Biochemist: The target is an AlpA family transcriptional regulator from Rhodobacterales, possibly just one domain of it, and the binder is an 86-residue minibinder.

Target sequence: MQQMIPLPALLKPEQAAEYLGCSPQKLERDRWCEKKIPYVKMGRHVRYRATDLIAYVNESLVTGD

Starting design: GPEDARRARIEKAMRILEIRLALRRILREGLGLSAASMNAFDDSTKDGRAEAYMRLADRLPPEQRPEARRLIEELQRIKEELRAAQ

Here is the predicted structure of the unmutated complex.
Amino acid sequence: MQQMIPLPALLKPEQAAEYLGCSPQKLERDRWCEKKIPYVKMGRHVRYRATDLIAYVNESLVTGD
Amino acid sequence: GPEDARRARIEKAMRILEIRLALRRILREGLGLSAASMNAFDDSTKDGRAEAYMRLADRLPPEQRPEARRLIEELQRIKEELRAAQ
Repeated sequence: MQQMIPLPALLKPEQAAEYLGCSPQKLERDRWCEKKIPYVKMGRHVRYRATDLIAYVNESLVTGD
Repeated sequence: GPEDARRARIEKAMRILEIRLALRRILREGLGLSAASMNAFDDSTKDGRAEAYMRLADRLPPEQRPEARRLIEELQRIKEELRAAQ
């Protein structure tokens, strides 16, 4: 169960943070400030698309671990 | 060709996300860490530096260390492959 695949198509901020290895608070700051990761609003709820997380990882890995 | 390279990059990025989740869950369960403690560690290691995660994994119960270390090593290898393909 520890390697449950696939990545969900839509993720809550808490789920996205777990996959990205950061806090949900860091993602919240990104939504307000840097906007590096696209998100979708469904009313008052924020969701992340799996494809956007994948794109973000591809773009960000050139800079470090 | 170009389609093969793009597919490989996507697959590697998906694998990175999967490894990060699996590793987080192994470390939290094995060390009894709260979500808040794990979040603070993740944020403090500047995008999950391998050395910091290896030191944390050394604190795991012995039976859980090999899988955690394997995942950290795989993560580092995939990151290097993506960086080299840039």

Where does the binder sit?

Structural biologist: Its first helix lies across a hydrophobic patch formed by target Tyr19, Leu20, Leu53, Ile54 and Val57, beside the acidic Glu18. Its second helix meets target Gly21 and Ser23, and its fourth reaches Leu61 and Asp65. All structures and outcomes here are computed by a model, not measured.

Biochemist: Binder Ala22, in helix 1, grazes target Gln3, while Lys79, in helix 4, rests on target Leu61 and Asp65, hydrogen bonding to the latter's backbone. Would you expect Ala22His/Lys79Ala to loosen the hold?

Structural biologist: No, the predicted hold is about the same. His22 meets target Gln2 and Met4 and bonds to Gln3's backbone, while Ala79 keeps only Leu61. Gain and loss may cancel. The starting design remains the running best.

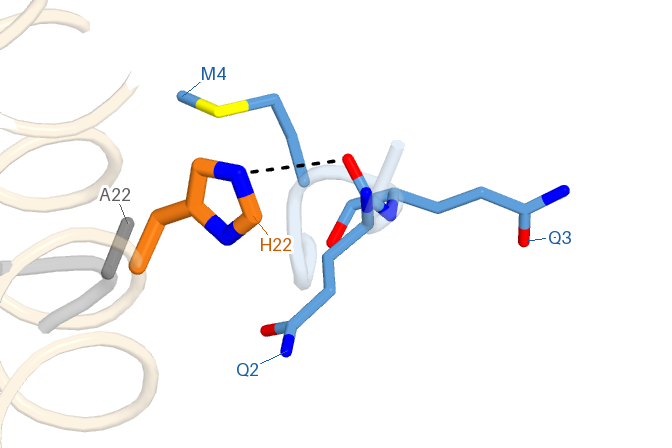
Binder Ala22His near target Gln2, Gln3 and Met4, with the old side chain gray, the new one orange and target residues blue. Here and below, any dashes link polar atoms that lie close in one sampled model; the text counts only contacts that most of the models share.

Biochemist: Binder Arg9, in helix 1, brushes target Asn58, and Lys79 lies against Leu61 and Asp65. Rate Arg9Thr/Lys79Ile: helps, hurts, or neutral?

Structural biologist: It hurts predicted binding. Thr9 still brushes Asn58, but Ile79 hardly reaches Leu61. Binder Ala13 and Ile16 lose target Val57, and binder Arg24 loses its salt bridge to target Glu18, suggesting helix 1 sits less snugly.

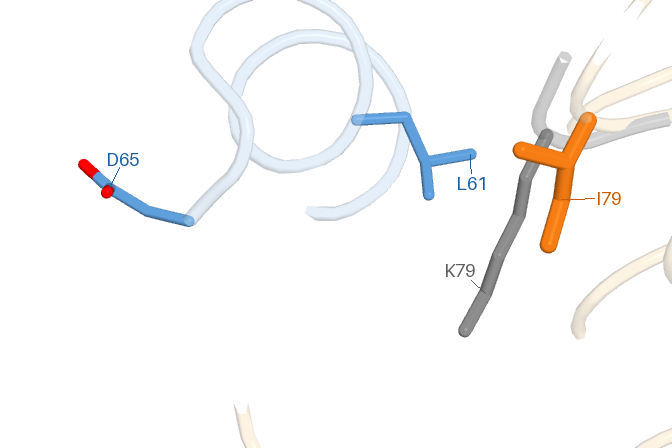
Binder Lys79Ile with target Leu61 and Asp65.

Biochemist: In helix 1, binder Leu17 nestles among target Tyr19, Leu53, Ile54 and Val57, and Arg25 pairs with target Glu18. Does Leu17Met/Arg25His gain or lose affinity?

Structural biologist: Neither; computed affinity holds level. Met17 keeps those neighbors and adds target Leu7, while His25 has no lasting contact. A flexible hydrophobic chain seems to fit the patch, and the salt bridge is either dispensable or compensated for.

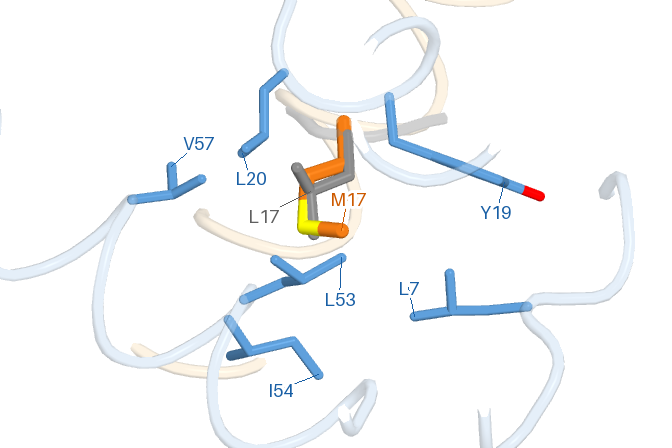
Binder Leu17Met among target Leu7, Tyr19, Leu20, Leu53, Ile54 and Val57.

Biochemist: Binder Asp43, in helix 2, hydrogen bonds to target Ser23's side chain and backbone, and Lys79 still meets Leu61 and Asp65. Should Asp43Arg/Lys79Gly weaken the grip?

Structural biologist: Yes, predicted binding falls sharply, and the model cannot place the binder reliably. Arginine cannot accept hydrogen bonds as aspartate does, and glycine may destabilize helix 4. Either could be responsible.

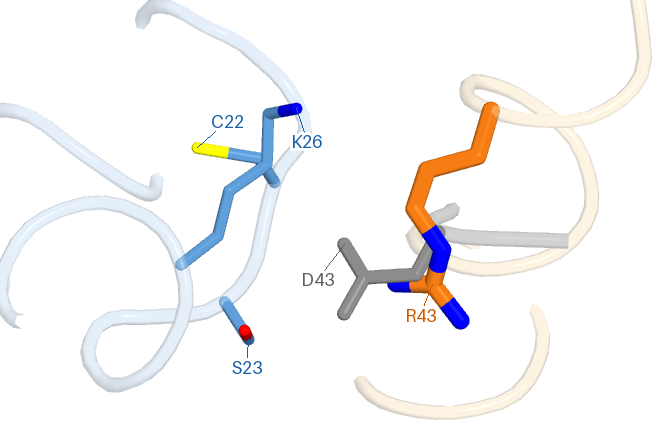
Binder Asp43Arg near target Cys22, Ser23 and Lys26.

Biochemist: Binder Asn39, in helix 2, leans on target Ser23; Gln76, in helix 4, has no regular partner. How does Asn39Asp/Gln76His rate?

Structural biologist: It hurts badly in the prediction, leaving no trustworthy arrangement. Another negative charge near binder Asp42 and Asp43 might be unfavorable, but His76 cannot be excluded.

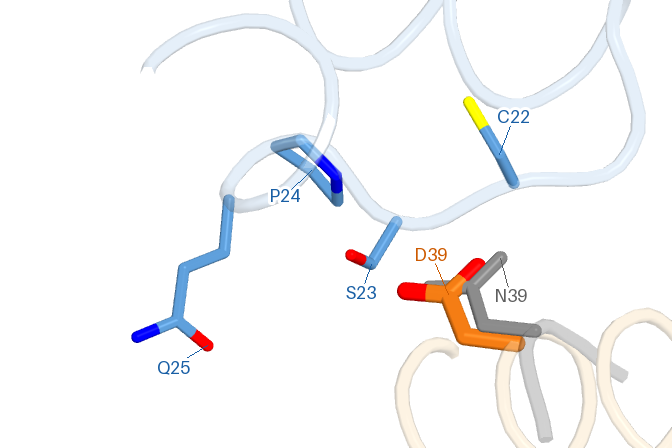
Binder Asn39Asp near target Cys22, Ser23, Pro24 and Gln25.

Biochemist: Binder Asp47, in a loop, skims target Asp65, and Gln76 stays clear of the target. Does Asp47His/Gln76Asp gain or lose affinity?

Structural biologist: It loses predicted affinity. Neither new residue touches the target consistently, so the contacts don't explain the drop.

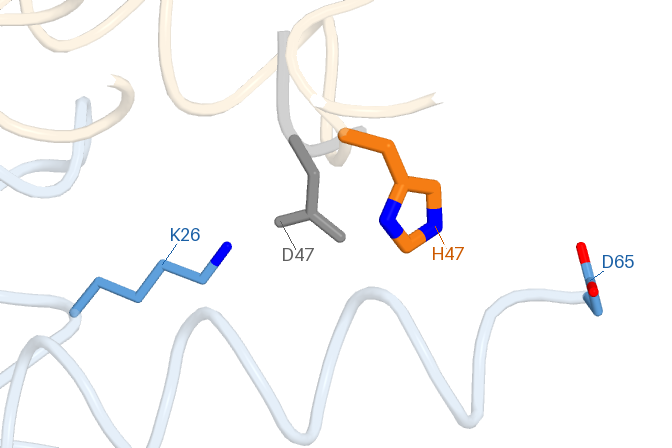
Binder Asp47His with target Lys26 and Asp65.

Biochemist: Binder Leu21, in helix 1, sits against target Glu18 and Tyr19. Would you expect Leu21Phe to loosen the hold?

Structural biologist: No, it tightens the modelled hold and becomes the running best. Phe21 keeps both neighbors and reaches target Ile5, while binder Leu17 picks up target Leu20. The larger ring probably bridges the central patch and the target's N-terminal segment.

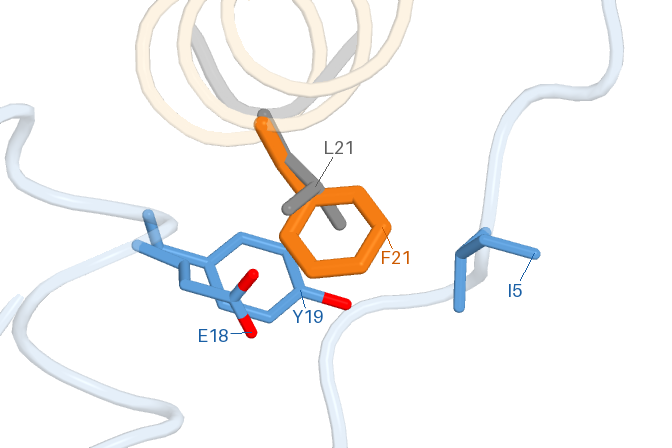
Binder Leu21Phe with target Ile5, Glu18 and Tyr19.

Biochemist: Binder Leu17 now touches target Tyr19, Leu20, Leu53, Ile54 and Val57, and Asn39 rests on Ser23. Is Leu17Ile/Asn39Thr helpful, harmful or neutral?

Structural biologist: Very harmful to predicted binding, with no dependable placement. Both replacements branch close to the backbone, which suits helices less well, and isoleucine may fit the patch poorly. Their effects can't be separated.

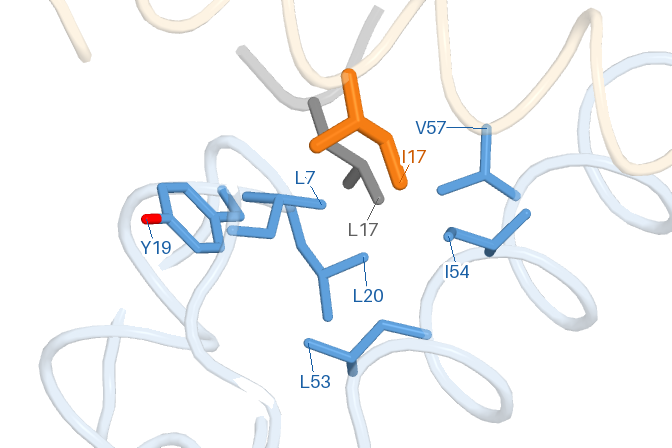
Binder Leu17Ile among target Leu7, Tyr19, Leu20, Leu53 and Val57, with Ile54 alongside.

Biochemist: In helix 1, binder Arg20 lies on target Tyr19 and Leu20, bonding to Leu20's backbone, and Ala22 now touches target Met4. Tell me whether Arg20Thr/Ala22Asn gains or loses affinity.

Structural biologist: It gains predicted affinity and is the new running best. Thr20 keeps only Tyr19, while Asn22 meets Met4 and Ile5 and hydrogen bonds to Ile5's backbone. Binder Glu18 engages target Pro6 and Leu7, and binder Leu17 adds Leu7, though helix 2 gives up some contact around Gly21 and Ser23. The pair seems to favor the target's N-terminal segment.

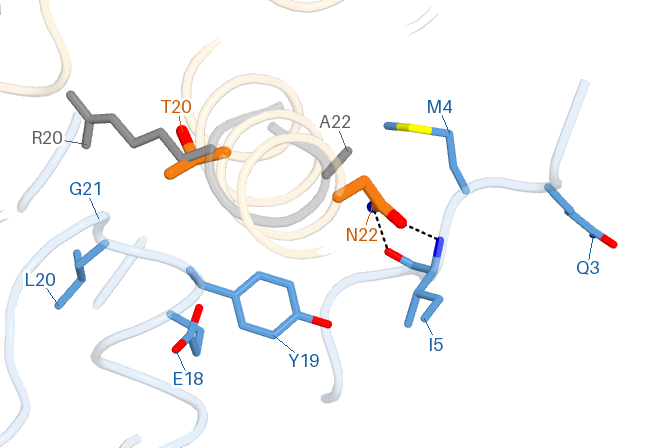
Binder Arg20Thr/Ala22Asn with target Gln3, Met4, Ile5, Glu18, Tyr19, Leu20 and Gly21.

Biochemist: Binder Glu67, in helix 4, makes no persistent target contact. Should Glu67Ala loosen the hold?

Structural biologist: No, the computed hold is essentially unchanged. Ala67 also stays clear, and although a few contacts shift elsewhere, this side chain appears to contribute little.

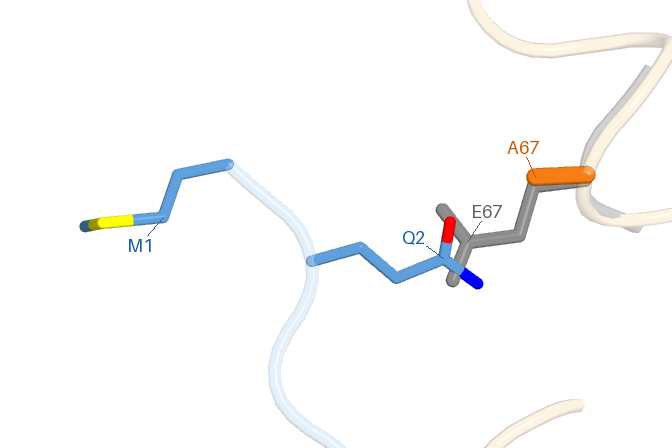
Binder Glu67Ala with target Met1 and Gln2.

Biochemist: Binder Leu17 is surrounded by target Leu7, Tyr19, Leu20, Leu53, Ile54 and Val57, while Glu67 has no partner. Rate Leu17Asn/Glu67Gly.

Structural biologist: It hurts predicted binding severely, and no convincing complex emerges. Burying a polar amide in that greasy patch is the likely cost. Alanine is tolerated at 67, though glycine could still weaken the helix.

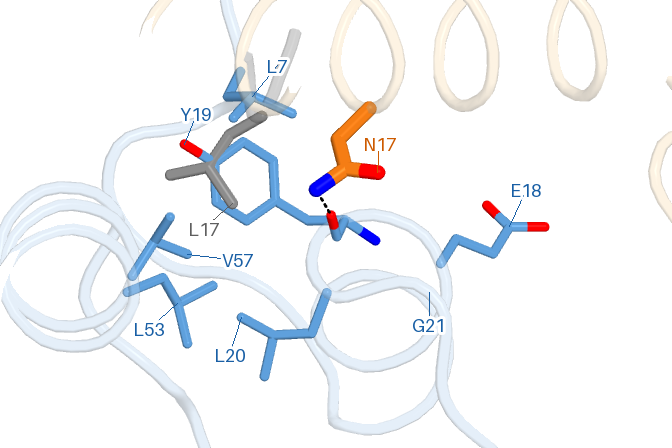
Binder Leu17Asn among target Leu7, Glu18, Tyr19, Leu20, Gly21, Leu53 and Val57.

Biochemist: In helix 1, binder Glu18 touches target Pro6 and Leu7, bonding to Leu7's backbone. Binder Arg24 touches target Gly21 and holds target Glu18 by a salt bridge and a backbone hydrogen bond. Does Glu18Val/Arg24Lys gain or lose affinity?

Structural biologist: Neither, by the prediction. Val18 touches target Met4 instead, and Lys24 merely rests against target Glu18. Binder Arg28 takes up a salt bridge to that glutamate, perhaps offsetting the loss.

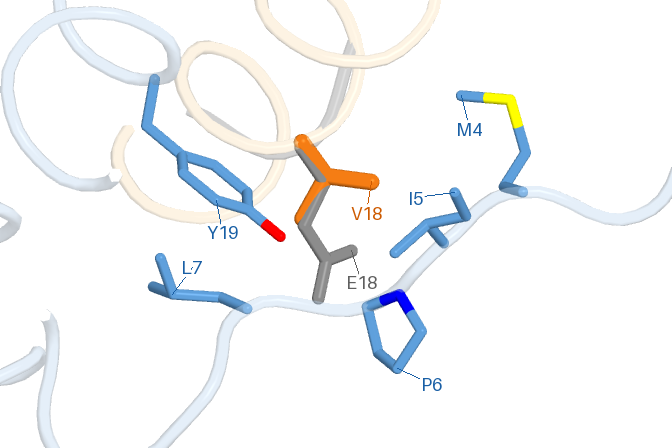
Binder Glu18Val with target Met4, Ile5, Pro6, Leu7 and Tyr19.

Biochemist: Binder Ala13, in helix 1, touches target Ile54 and Val57, and binder Glu18 still meets Pro6 and Leu7. Would you expect Ala13Leu/Glu18Ile to loosen the hold?

Structural biologist: No, the predicted hold tightens, making this the running best. Leu13 extends to target Asn58, which also gains a hydrogen bond from binder Arg9. Ile18 gives up the backbone bond but spans target Met4, Pro6 and Leu7. Fuller hydrophobic coverage plausibly explains the gain, though neither mutation can be credited alone.

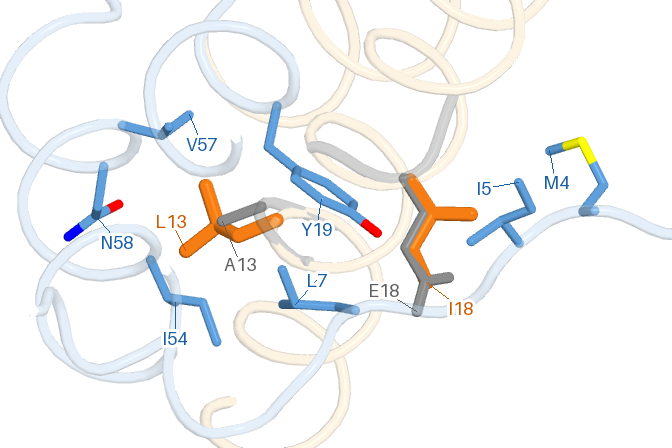
Binder Ala13Leu/Glu18Ile with target Met4, Ile5, Leu7, Tyr19, Ile54, Val57 and Asn58.

Biochemist: Binder Asp42, in helix 2, now abuts target Cys22. Does Asp42Ala help, hurt, or do neither?

Structural biologist: It is neutral in the model. Ala42 still touches Cys22, so the carboxylate seems unnecessary.

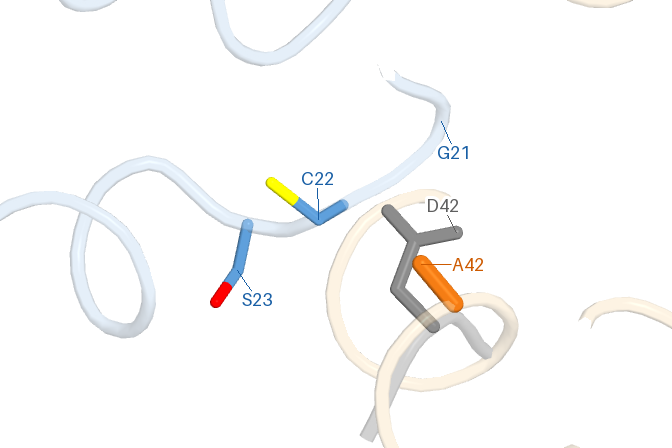
Binder Asp42Ala near target Gly21, Cys22 and Ser23.

Biochemist: Binder Arg83, in helix 4, only just reaches target Leu61. Is affinity gained or lost with Arg83Ala?

Structural biologist: Neither; predicted affinity stays about level. Ala83 loses that glancing contact and binder Ile10 slips off target Ile54, apparently at little cost.

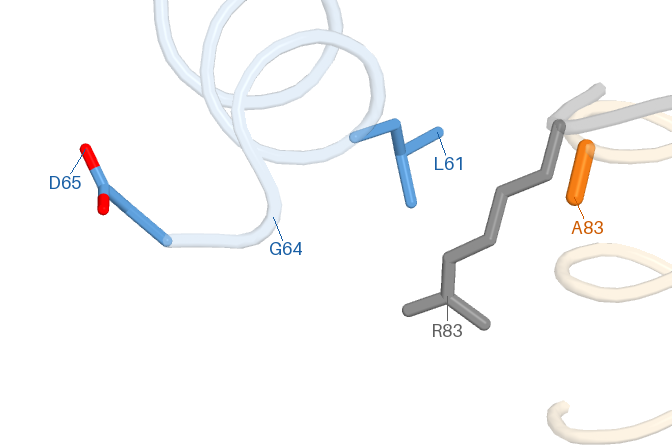
Binder Arg83Ala with target Leu61, Gly64 and Asp65.

Biochemist: Binder Met14, in helix 1, lies against target Ile54. Should Met14Tyr weaken the grip?

Structural biologist: No, the modelled grip is much the same. Tyr14 keeps Ile54 and adds target Leu7, but binder Ile10 loses Ile54. The ring seems to fit without a net benefit.

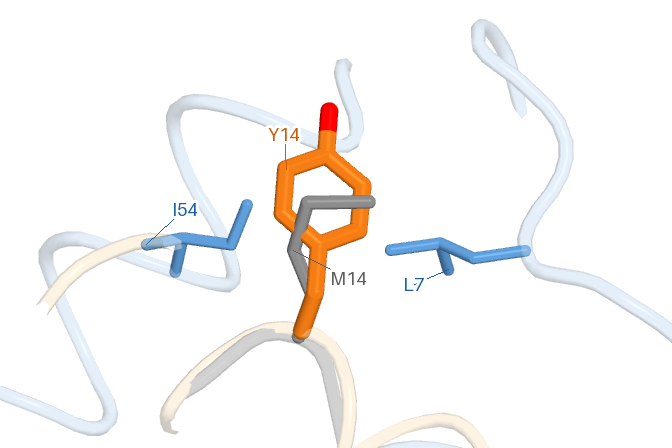
Binder Met14Tyr with target Leu7 and Ile54.

Biochemist: In helix 1, binder Ile10 touches target Ile54, and Ile18 covers Met4, Pro6 and Leu7. Rate Ile10Thr/Ile18Thr: helps, hurts, or neutral?

Structural biologist: It hurts predicted binding greatly, and the binder shifts position. Thr10 hydrogen bonds to target Asn58, and Thr18 keeps only Leu7. Binder Ile16 loses target Val57, and Leu17 loses Leu20 and Leu53, despite new contacts toward target Ala50 and Pro8. Shrinking both side chains and making them polar probably unseats helix 1.

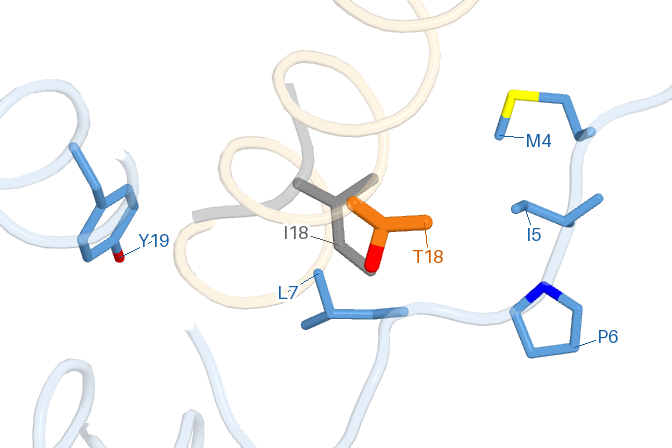
Binder Ile18Thr with target Met4, Ile5, Pro6, Leu7 and Tyr19.

Biochemist: Which design comes out best overall?

Structural biologist: The one carrying Ala13Leu/Glu18Ile/Arg20Thr/Leu21Phe/Ala22Asn. It is predicted to bind far better than the start, with a confidently modelled interface.

Final design: GPEDARRARIEKLMRILIITFNLRRILREGLGLSAASMNAFDDSTKDGRAEAYMRLADRLPPEQRPEARRLIEELQRIKEELRAAQ

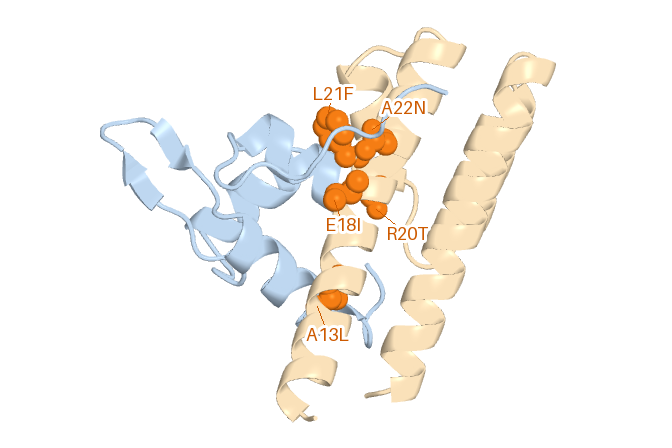
The final complex, with the target pale blue, the binder pale orange and side chains that differ from the start as orange spheres.

Biochemist: So what does this target want from a binder?

Structural biologist: The predictions favor a hydrophobic face on helix 1. At its center, binder position 17 takes leucine, or apparently methionine, against target Tyr19, Leu53, Ile54 and Val57. Binder Ile10, Leu13, Met14 and Ile16 extend the cover over Ile54 and Val57. Toward the target's N-terminus, they favor phenylalanine at binder position 21, the only improvement seen in isolation, along with isoleucine at 18 and an asparagine at 22 that bonds to target Ile5's backbone, paired with threonine at 20.

Around the rim, the best design keeps binder Arg24 on target Glu18, Arg9 on Asn58, Asn39 and Asp43 on Ser23, and Lys79 and Leu82 on Leu61. Binder positions 42, 67 and 83 each tolerate alanine. The predictions discourage small polar residues on the hydrophobic face, isoleucine at 17, glycine in helix 4, and replacing Asn39, Asp43 or Gln76, although all of those warnings come from paired mutations.